# Minibinder design against a C-type lysozyme inhibitor domain-containing protein

The target is a C-type lysozyme inhibitor domain-containing protein from Alphaproteobacteria.

Target sequence: MKSRLFVATIISLLGSGWAVAEDAPVTYQCEVSAQQSDSSQSAPFSIEIRGAAVKLSNVSALDGNFSLIRKNDAFYVFKNKKNQGGNLNRSTGAVELYAVNAASHQMTVSINGACVEQK

Starting binder: DPELERLFAEAERELAQLDEETRRLYRRFRREIRRAARRGPRAVRRAARSDDVRLFGFVMPDIAEEIIREAAQ

Structure prediction before any mutation:
Amino acid sequence: MKSRLFVATIISLLGSGWAVAEDAPVTYQCEVSAQQSDSSQSAPFSIEIRGAAVKLSNVSALDGNFSLIRKNDAFYVFKNKKNQGGNLNRSTGAVELYAVNAASHQMTVSINGACVEQK
Amino acid sequence: DPELERLFAEAERELAQLDEETRRLYRRFRREIRRAARRGPRAVRRAARSDDVRLFGFVMPDIAEEIIREAAQ
Repeated sequence: MKSRLFVATIISLLGSGWAVAEDAPVTYQCEVSAQQSDSSQSAPFSIEIRGAAVKLSNVSALDGNFSLIRKNDAFYVFKNKKNQGGNLNRSTGAVELYAVNAASHQMTVSINGACVEQK
Repeated sequence: DPELERLFAEAERELAQLDEETRRLYRRFRREIRRAARRGPRAVRRAARSDDVRLFGFVMPDIAEEIIREAAQ
């Protein structure tokens, strides 16, 4: 129960340092859930996490660049300034992506997928 | 329900470190869950499908799940 309250601080090192980087780059290869009807996304996509930067590739309904806003043992959570975001379950690989219209507060994109960490 | 209020307090401590947009999502979520909880577990399960509840669930899926589960018992 208490592990959900653990917030890992993302530390990005600029310039030369003798310490090993804490958050190595990771890439996930993702497929859209077959249970989505009327999905704007059917092709595979990828998520690259490098420090606090998150990049989505091949997701045409969304922007590609996000910031990591939460990280714990269970989730990566990311958002951008265009009312888009997502979460990735680190243990199951389940991913949810969303977009919302800021004025109406209505969800305009909802994508569910399954991701595998690429080595 | 004192456990539900404890869970809200835990969420609010984490939210202090996040942006105002996320805090607005939480306030909508909390309002919806409190209203539904007064009506009963079936109303909470219905509220869980609403956009206001789902949007907060994308940002804090772990905490949102615990709160919904507690409110629906």

Every structure and outcome here is a computed prediction, and none rests on a binding experiment.

## Leu18Met, Glu21Leu and Pro61Ala

The mutant carrying Leu18Met, Glu21Leu and Pro61Ala ranks far worse than the starting binder, which remains the current lead. Originally, binder Leu18 rests against target Arg70, binder Glu21 forms a salt bridge with target Lys79, and binder Pro61 sits against target Phe75 and Asn87. The mutant cannot be placed reliably on the target, so it is unclear which loss matters.

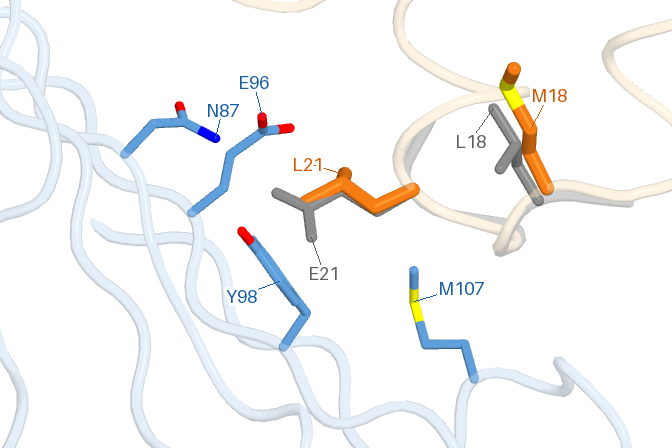
Leu18Met and Glu21Leu, with the old binder overlaid on the new pose, showing old side chains in gray, new ones in orange, and target Asn87, Glu96, Tyr98 and Met107 in blue. Dashes in these pictures mark polar contacts in a single prediction; the discussion ignores those that don't recur across predictions.

## Asp51His and Asp62Asn

Asp51His with Asp62Asn is predicted to be very harmful. In helix 4, the histidine gains a hydrogen bond to the backbone of target Met107. In helix 5, however, Asn62 lacks the aspartate's salt bridge to target Arg70 and hydrogen bond to target Asn72, and neighboring binder Met60 and Pro61 also lose contacts. Losing the charge probably outweighs the new bond.

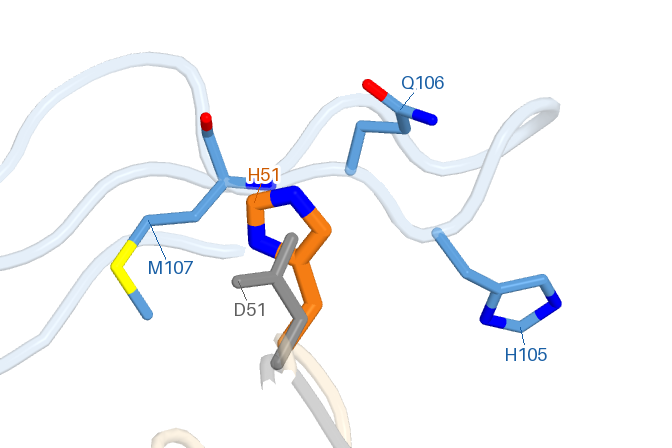
Asp51His beside target His105, Gln106 and Met107.

## Ala16Glu and Asp51Asn

The Ala16Glu and Asp51Asn mutant ranks better and becomes the current lead. Binder Asp51 only grazes a target loop, whereas Asn51 hydrogen-bonds to that loop's backbone at His105 and Met107 and lies against its Gln106. An amide can both donate and accept hydrogen bonds, which may suit exposed backbone better than a carboxylate does. Binder position 16 has no lasting target contact in either form, making Asn51 the likelier contributor.

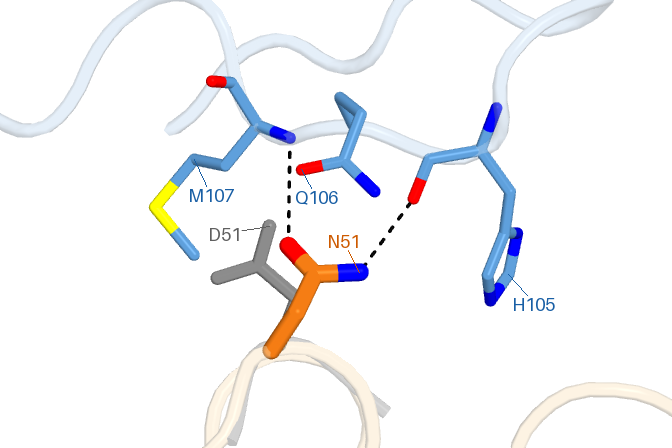
Asp51Asn with target His105, Gln106 and Met107.

## Val59Ile and Glu66Ala

Val59Ile with Glu66Ala is favored by the calculation, and both replacements carry forward. In helix 4, binder Val59 only skims the target's strands, while the larger isoleucine settles against target Ile69. This added hydrophobic contact may explain the gain, even though binder Arg28 stops leaning on target His105. Binder position 66 makes no persistent contact, but an indirect effect is possible.

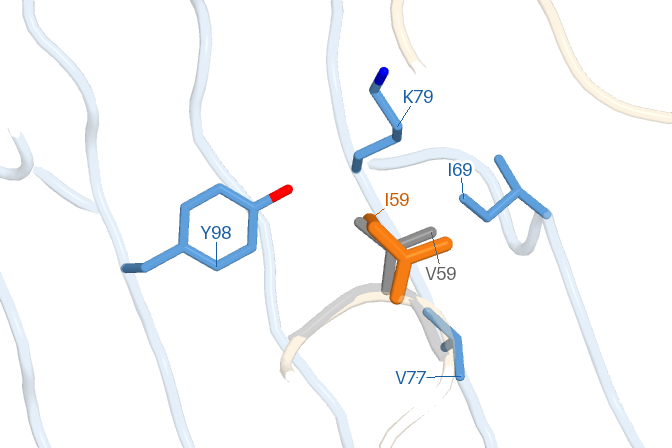
Val59Ile among target Ile69, Val77, Lys79 and Tyr98.

## Asn51Ser and Arg54Ala

Combining Asn51Ser and Arg54Ala ranks far worse than the current lead. Serine loses the hydrogen bonds to the target loop's backbone, and alanine gives up the arginine's contact with target Met107 and hydrogen bond to target Ser110. Binder Leu55 also parts from Met107. Both new side chains seem too short to hold this end of helix 4 against the target.

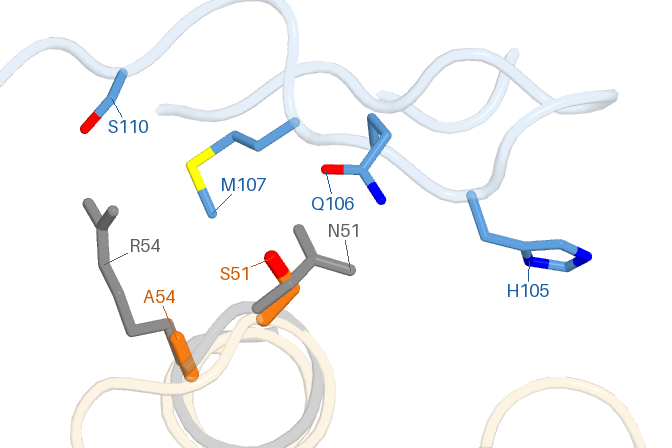
Asn51Ser and Arg54Ala near target His105, Gln106, Met107 and Ser110.

## Asp52Thr and Ile59Val

Asp52Thr with Ile59Val is disfavored by the calculation. Threonine loses the hydrogen bond from binder Asp52 to target His105. The return to valine trades contact with target Ile69 for a backbone hydrogen bond to target Arg70. This fits a preference for isoleucine, although the loss at binder position 52 could also account for the result.

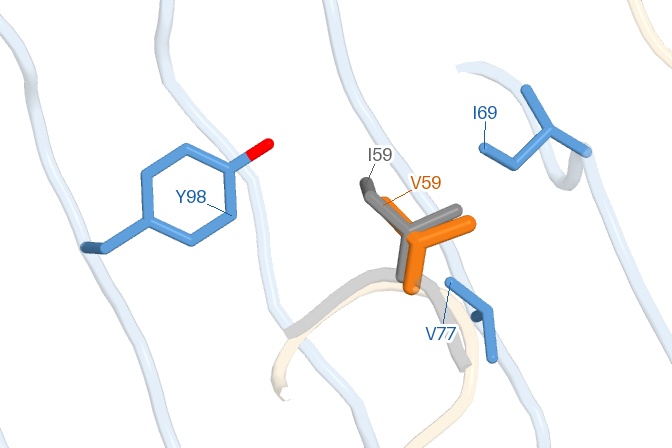
Ile59Val with target Ile69, Val77 and Tyr98.

## Leu25Ala, Gly57Lys and Glu65Met

Together, Leu25Ala, Gly57Lys and Glu65Met are predicted to be helpful, and this mutant becomes the current lead. Where glycine offers no side chain, binder Lys57 reaches from helix 4 to form a salt bridge with target Glu96. That is the most direct explanation, since binder Ala25 and Met65 have no stable target contact. Other contacts also rearrange: binder Arg28 regains target His105 and binder Leu55 meets target Tyr98, while binder Leu18 and Ile59 leave target Ile69.

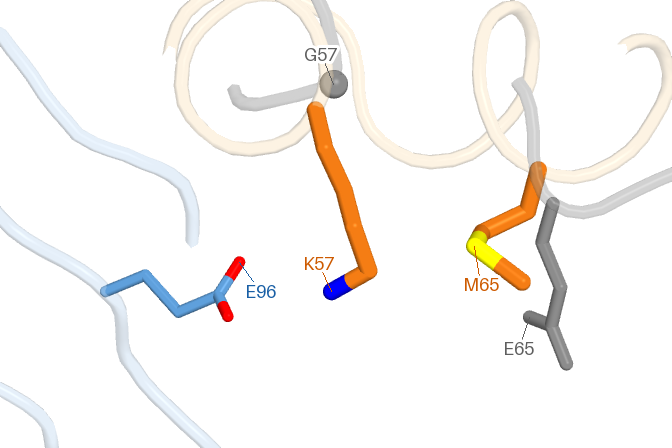
Gly57Lys and Glu65Met, shown with target Glu96.

## Asp62Leu and Ile63Glu

Asp62Leu with Ile63Glu is strongly disfavored by the calculation. In the current lead, binder Asp62 pairs with target Arg70 and hydrogen-bonds to target Asn72, while binder Ile63 lies against the same arginine. Leucine can make neither polar interaction, and an acid one position along apparently does not compensate. No dependable bound arrangement emerges to check this reading.

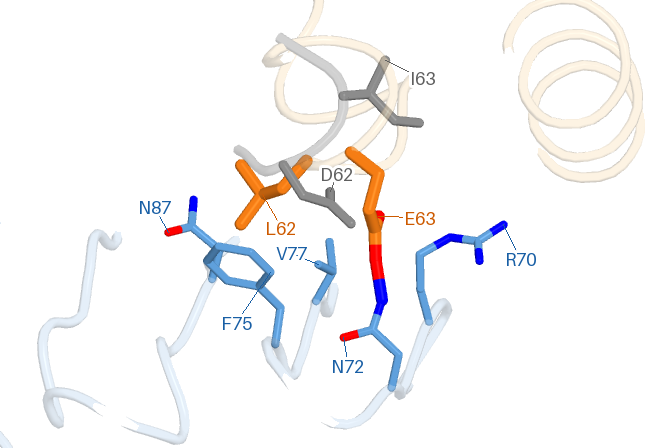
Asp62Leu and Ile63Glu with target Arg70, Asn72, Phe75, Val77 and Asn87.

## Arg28Thr and Pro61Val

The Arg28Thr and Pro61Val mutant ranks far worse. Valine preserves the proline's contacts with target Phe75 and Asn87, but threonine, in helix 2, loses the arginine's hold on target His105. Binder Glu21 and Arg24 engage that histidine instead, with Glu21 abandoning its salt bridge to target Lys79. Binder Asn51 also loses part of its grip, suggesting that the disturbance spreads along the target loop.

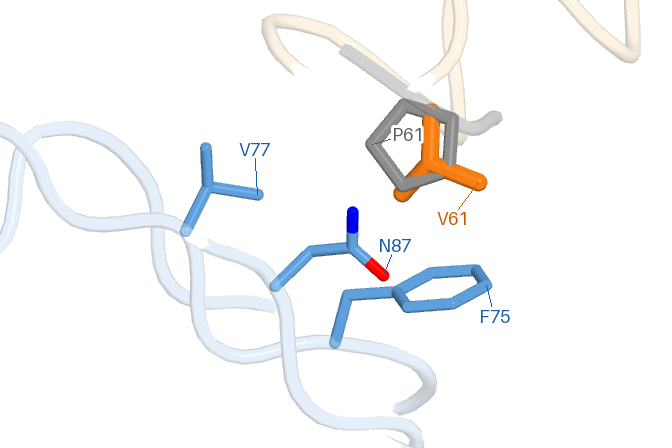
Pro61Val beside target Phe75, Val77 and Asn87.

## Asn51Gln and Ile59Gly

Asn51Gln with Ile59Gly is predicted to be very harmful. Glutamine bonds to target Gln106 and the Met107 backbone but misses the backbone of target His105. Glycine removes the side chain that now rests on target Tyr98, and it may also destabilize helix 4. The binder shifts on the target, and its Arg28 lets go of His105.

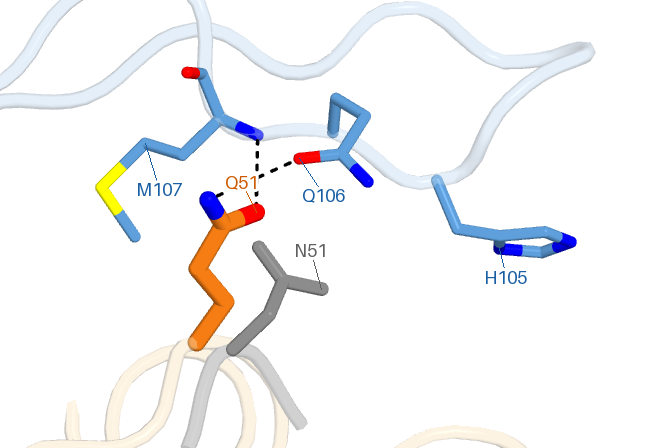
Asn51Gln near target His105, Gln106 and Met107.

## Lys57Arg and Ile63Arg

The mutant with Lys57Arg and Ile63Arg ranks far worse. Binder Arg57 keeps the salt bridge to target Glu96, whereas binder Arg63 hardly reaches target Arg70. Putting a positive charge in place of a hydrophobic contact beside that arginine is the likelier problem. Binder Phe58 and Ile59 also lose contacts on the target's strands, so the bulkier Arg57 next to them may contribute.

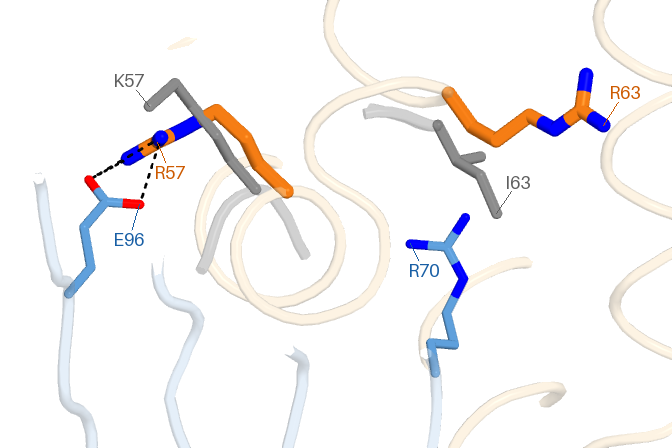
Lys57Arg and Ile63Arg with target Arg70 and Glu96.

## Gln17Gly and Asn51Tyr

The calculation strongly disfavors Gln17Gly with Asn51Tyr. Tyrosine spreads across target Val100, His105, Gln106 and Met107 but makes none of the asparagine's backbone hydrogen bonds. Binder Arg28 loses target His105, and binder Leu55 loses target Val100. Bulk appears a poor substitute for those bonds, although glycine at binder position 17, away from the target, could also loosen its loop.

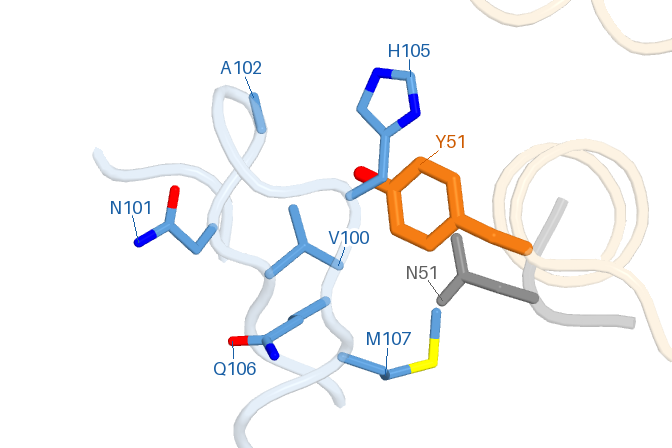
Asn51Tyr among target Val100, His105, Gln106 and Met107.

## Glu21Asp, Phe58Trp and Ile63Val

Glu21Asp, Phe58Trp and Ile63Val together rank far worse. The shorter aspartate loses the salt bridge to target Lys79, and the shorter valine only brushes target Arg70. Tryptophan retains the phenylalanine's target partners, including Tyr98 and Met107, but nearby binder Asn51 and Leu55 lose contacts, perhaps to accommodate the larger ring. Preserving chemical class does not guarantee the same reach or fit.

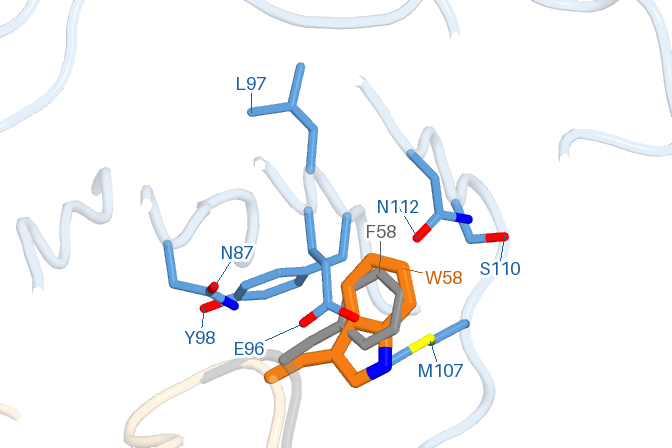
Phe58Trp with target Asn87, Glu96, Leu97, Tyr98, Met107 and Ser110.

## Arg28Gln and Ile63Gln

Arg28Gln with Ile63Gln is predicted to be very harmful. Binder Gln28 fails to hold target His105, and binder Gln63 makes only glancing contact with target Arg70. Although unchanged, binder Asn51 also loses its hydrogen bonds to the target loop. Arg28 may therefore help position that loop for the asparagine.

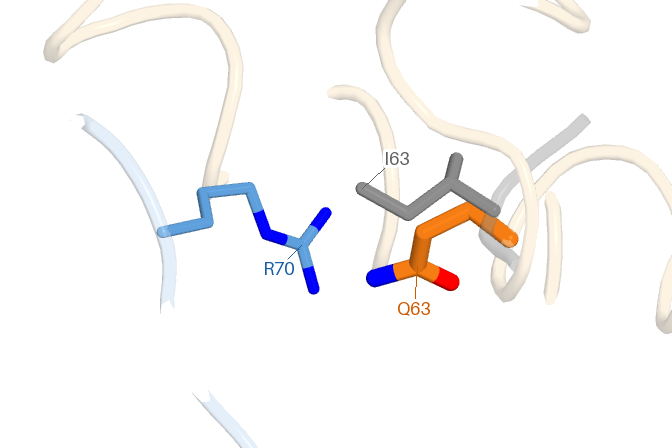
Ile63Gln beside target Arg70.

## Asp19Glu and Arg24Tyr

The Asp19Glu and Arg24Tyr mutant is strongly disfavored by the calculation. Lengthening the acid in the binder's loop breaks its salt bridge with target Lys79. In helix 2, the new tyrosine leans on target His105 while binder Arg28 loses its hydrogen bond and packing there, so the two side chains may compete for the histidine.

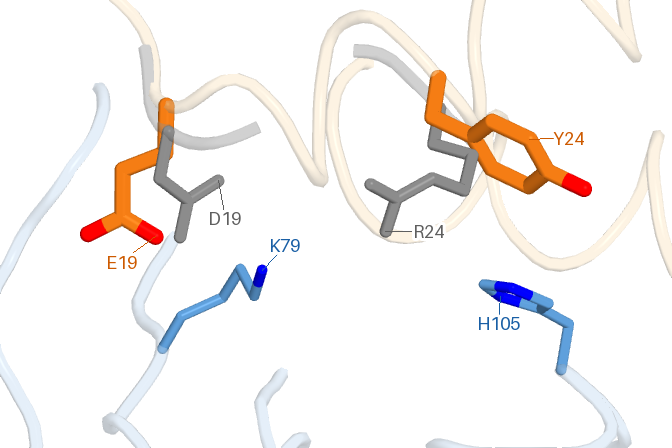
Asp19Glu and Arg24Tyr with target Lys79 and His105.

## Arg28Leu and Ile63Arg

Arg28Leu with Ile63Arg ranks far worse. Leucine cannot supply the side-chain hydrogen bond to target His105, and binder Asn51 again detaches from the target loop. Binder Arg63 brings a positive charge close to target Arg70, where repulsion is likely. New contacts from binder Arg24 and Ile59 apparently do not make up the difference.

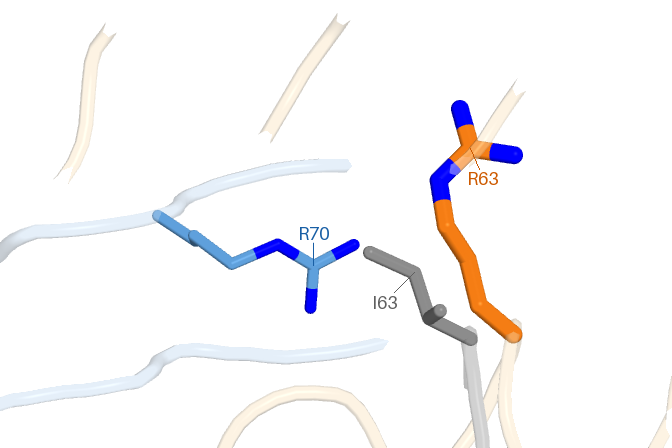
Ile63Arg next to target Arg70.

## Glu5Asp and Phe58Asn

Glu5Asp with Phe58Asn is predicted to be harmful. Binder position 5 lies off the interface. Binder Asn58 keeps the backbone hydrogen bond to target Asn87 and still meets target Tyr98, but gives up the ring's contacts with target Glu96, Leu97, Met107 and Ser110. The smaller, polar side chain probably leaves this broad surface underfilled.

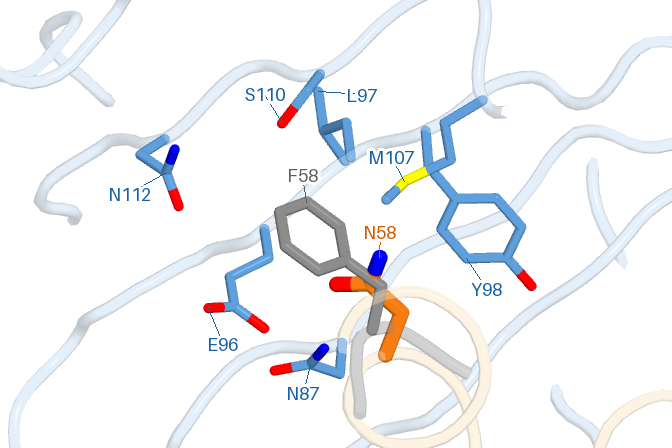
Phe58Asn with target Asn87, Glu96, Leu97, Tyr98, Met107 and Ser110.

## Leu18Gly, Asp62Val and Ile63Ala

The mutant combining Leu18Gly, Asp62Val and Ile63Ala ranks far worse. It removes both the acid and the isoleucine that engage target Arg70, along with a loop leucine that only grazes target Ile69. Its placement on the target is too uncertain to interpret, but the result agrees with the other mutants lacking binder Asp62.

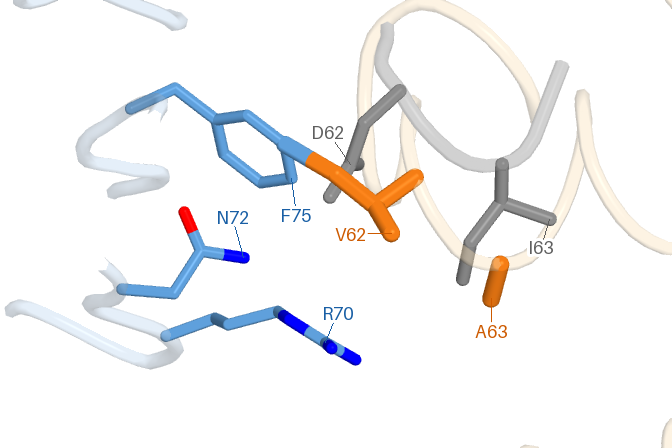
Asp62Val and Ile63Ala near target Arg70, Asn72 and Phe75.

## Arg28Gln and Lys57Tyr

Arg28Gln with Lys57Tyr is strongly disfavored by the calculation. Neutral tyrosine cannot keep the salt bridge to target Glu96. Glutamine again loses target His105, and binder Asn51 again loses its bonds to the loop backbone. Either set of losses could explain the drop.

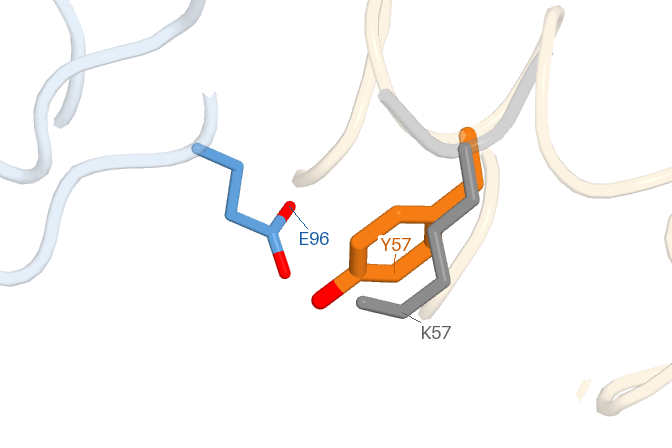
Lys57Tyr beside target Glu96.

## The final design and what the target wants

The best design overall is the lead established by Leu25Ala, Gly57Lys and Glu65Met, which also carries Ala16Glu, Asp51Asn, Val59Ile and Glu66Ala. It ranks far better than the starting binder, and its interface is predicted with confidence.

Final binder: DPELERLFAEAERELEQLDEETRRAYRRFRREIRRAARRGPRAVRRAARSNDVRLFKFIMPDIAMAIIREAAQ

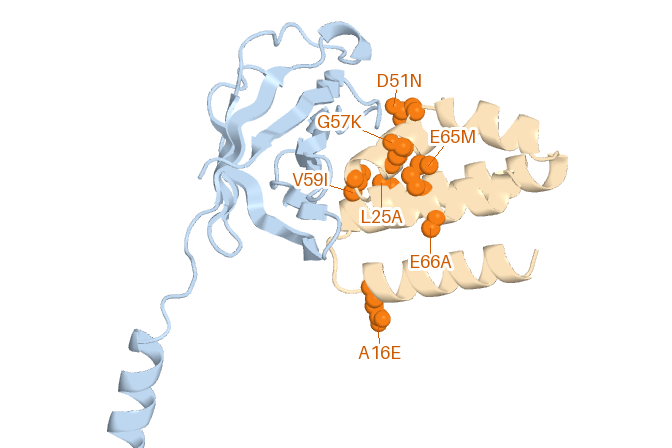
The whole final complex, with the target in pale blue, the binder in pale orange and side chains that differ from the start as orange spheres.

Every mutant combines replacements, so preferences at single positions are inferences. Along binder helix 4, the predictions favor hydrophobic Leu55, Phe58 and Ile59 over the target surface around Tyr98, Val100 and Met107. Beside them, binder Arg54 lies against Met107, and a lysine at binder position 57 pairs with target Glu96. At the target loop from His105 to Met107, they favor a short amide, binder Asn51, bonding to the backbone, with binder Arg28 holding the histidine.

Around target Arg70, the favored binder supplies acidic Glu14 and Asp62 with nonpolar Met60 and Ile63, while its Pro61 covers target Phe75. Target Lys79 is best met by acids of suitable length, binder Asp19 and Glu21.

The predictions favor avoiding the loss of binder Asp62 or Arg28, charged, polar or smaller residues at position 63, smaller ones at 58 and 59, and serine, glutamine or tyrosine in place of Asn51. Extra contacts that come at the expense of established salt bridges or backbone hydrogen bonds repeatedly accompany a worse ranking.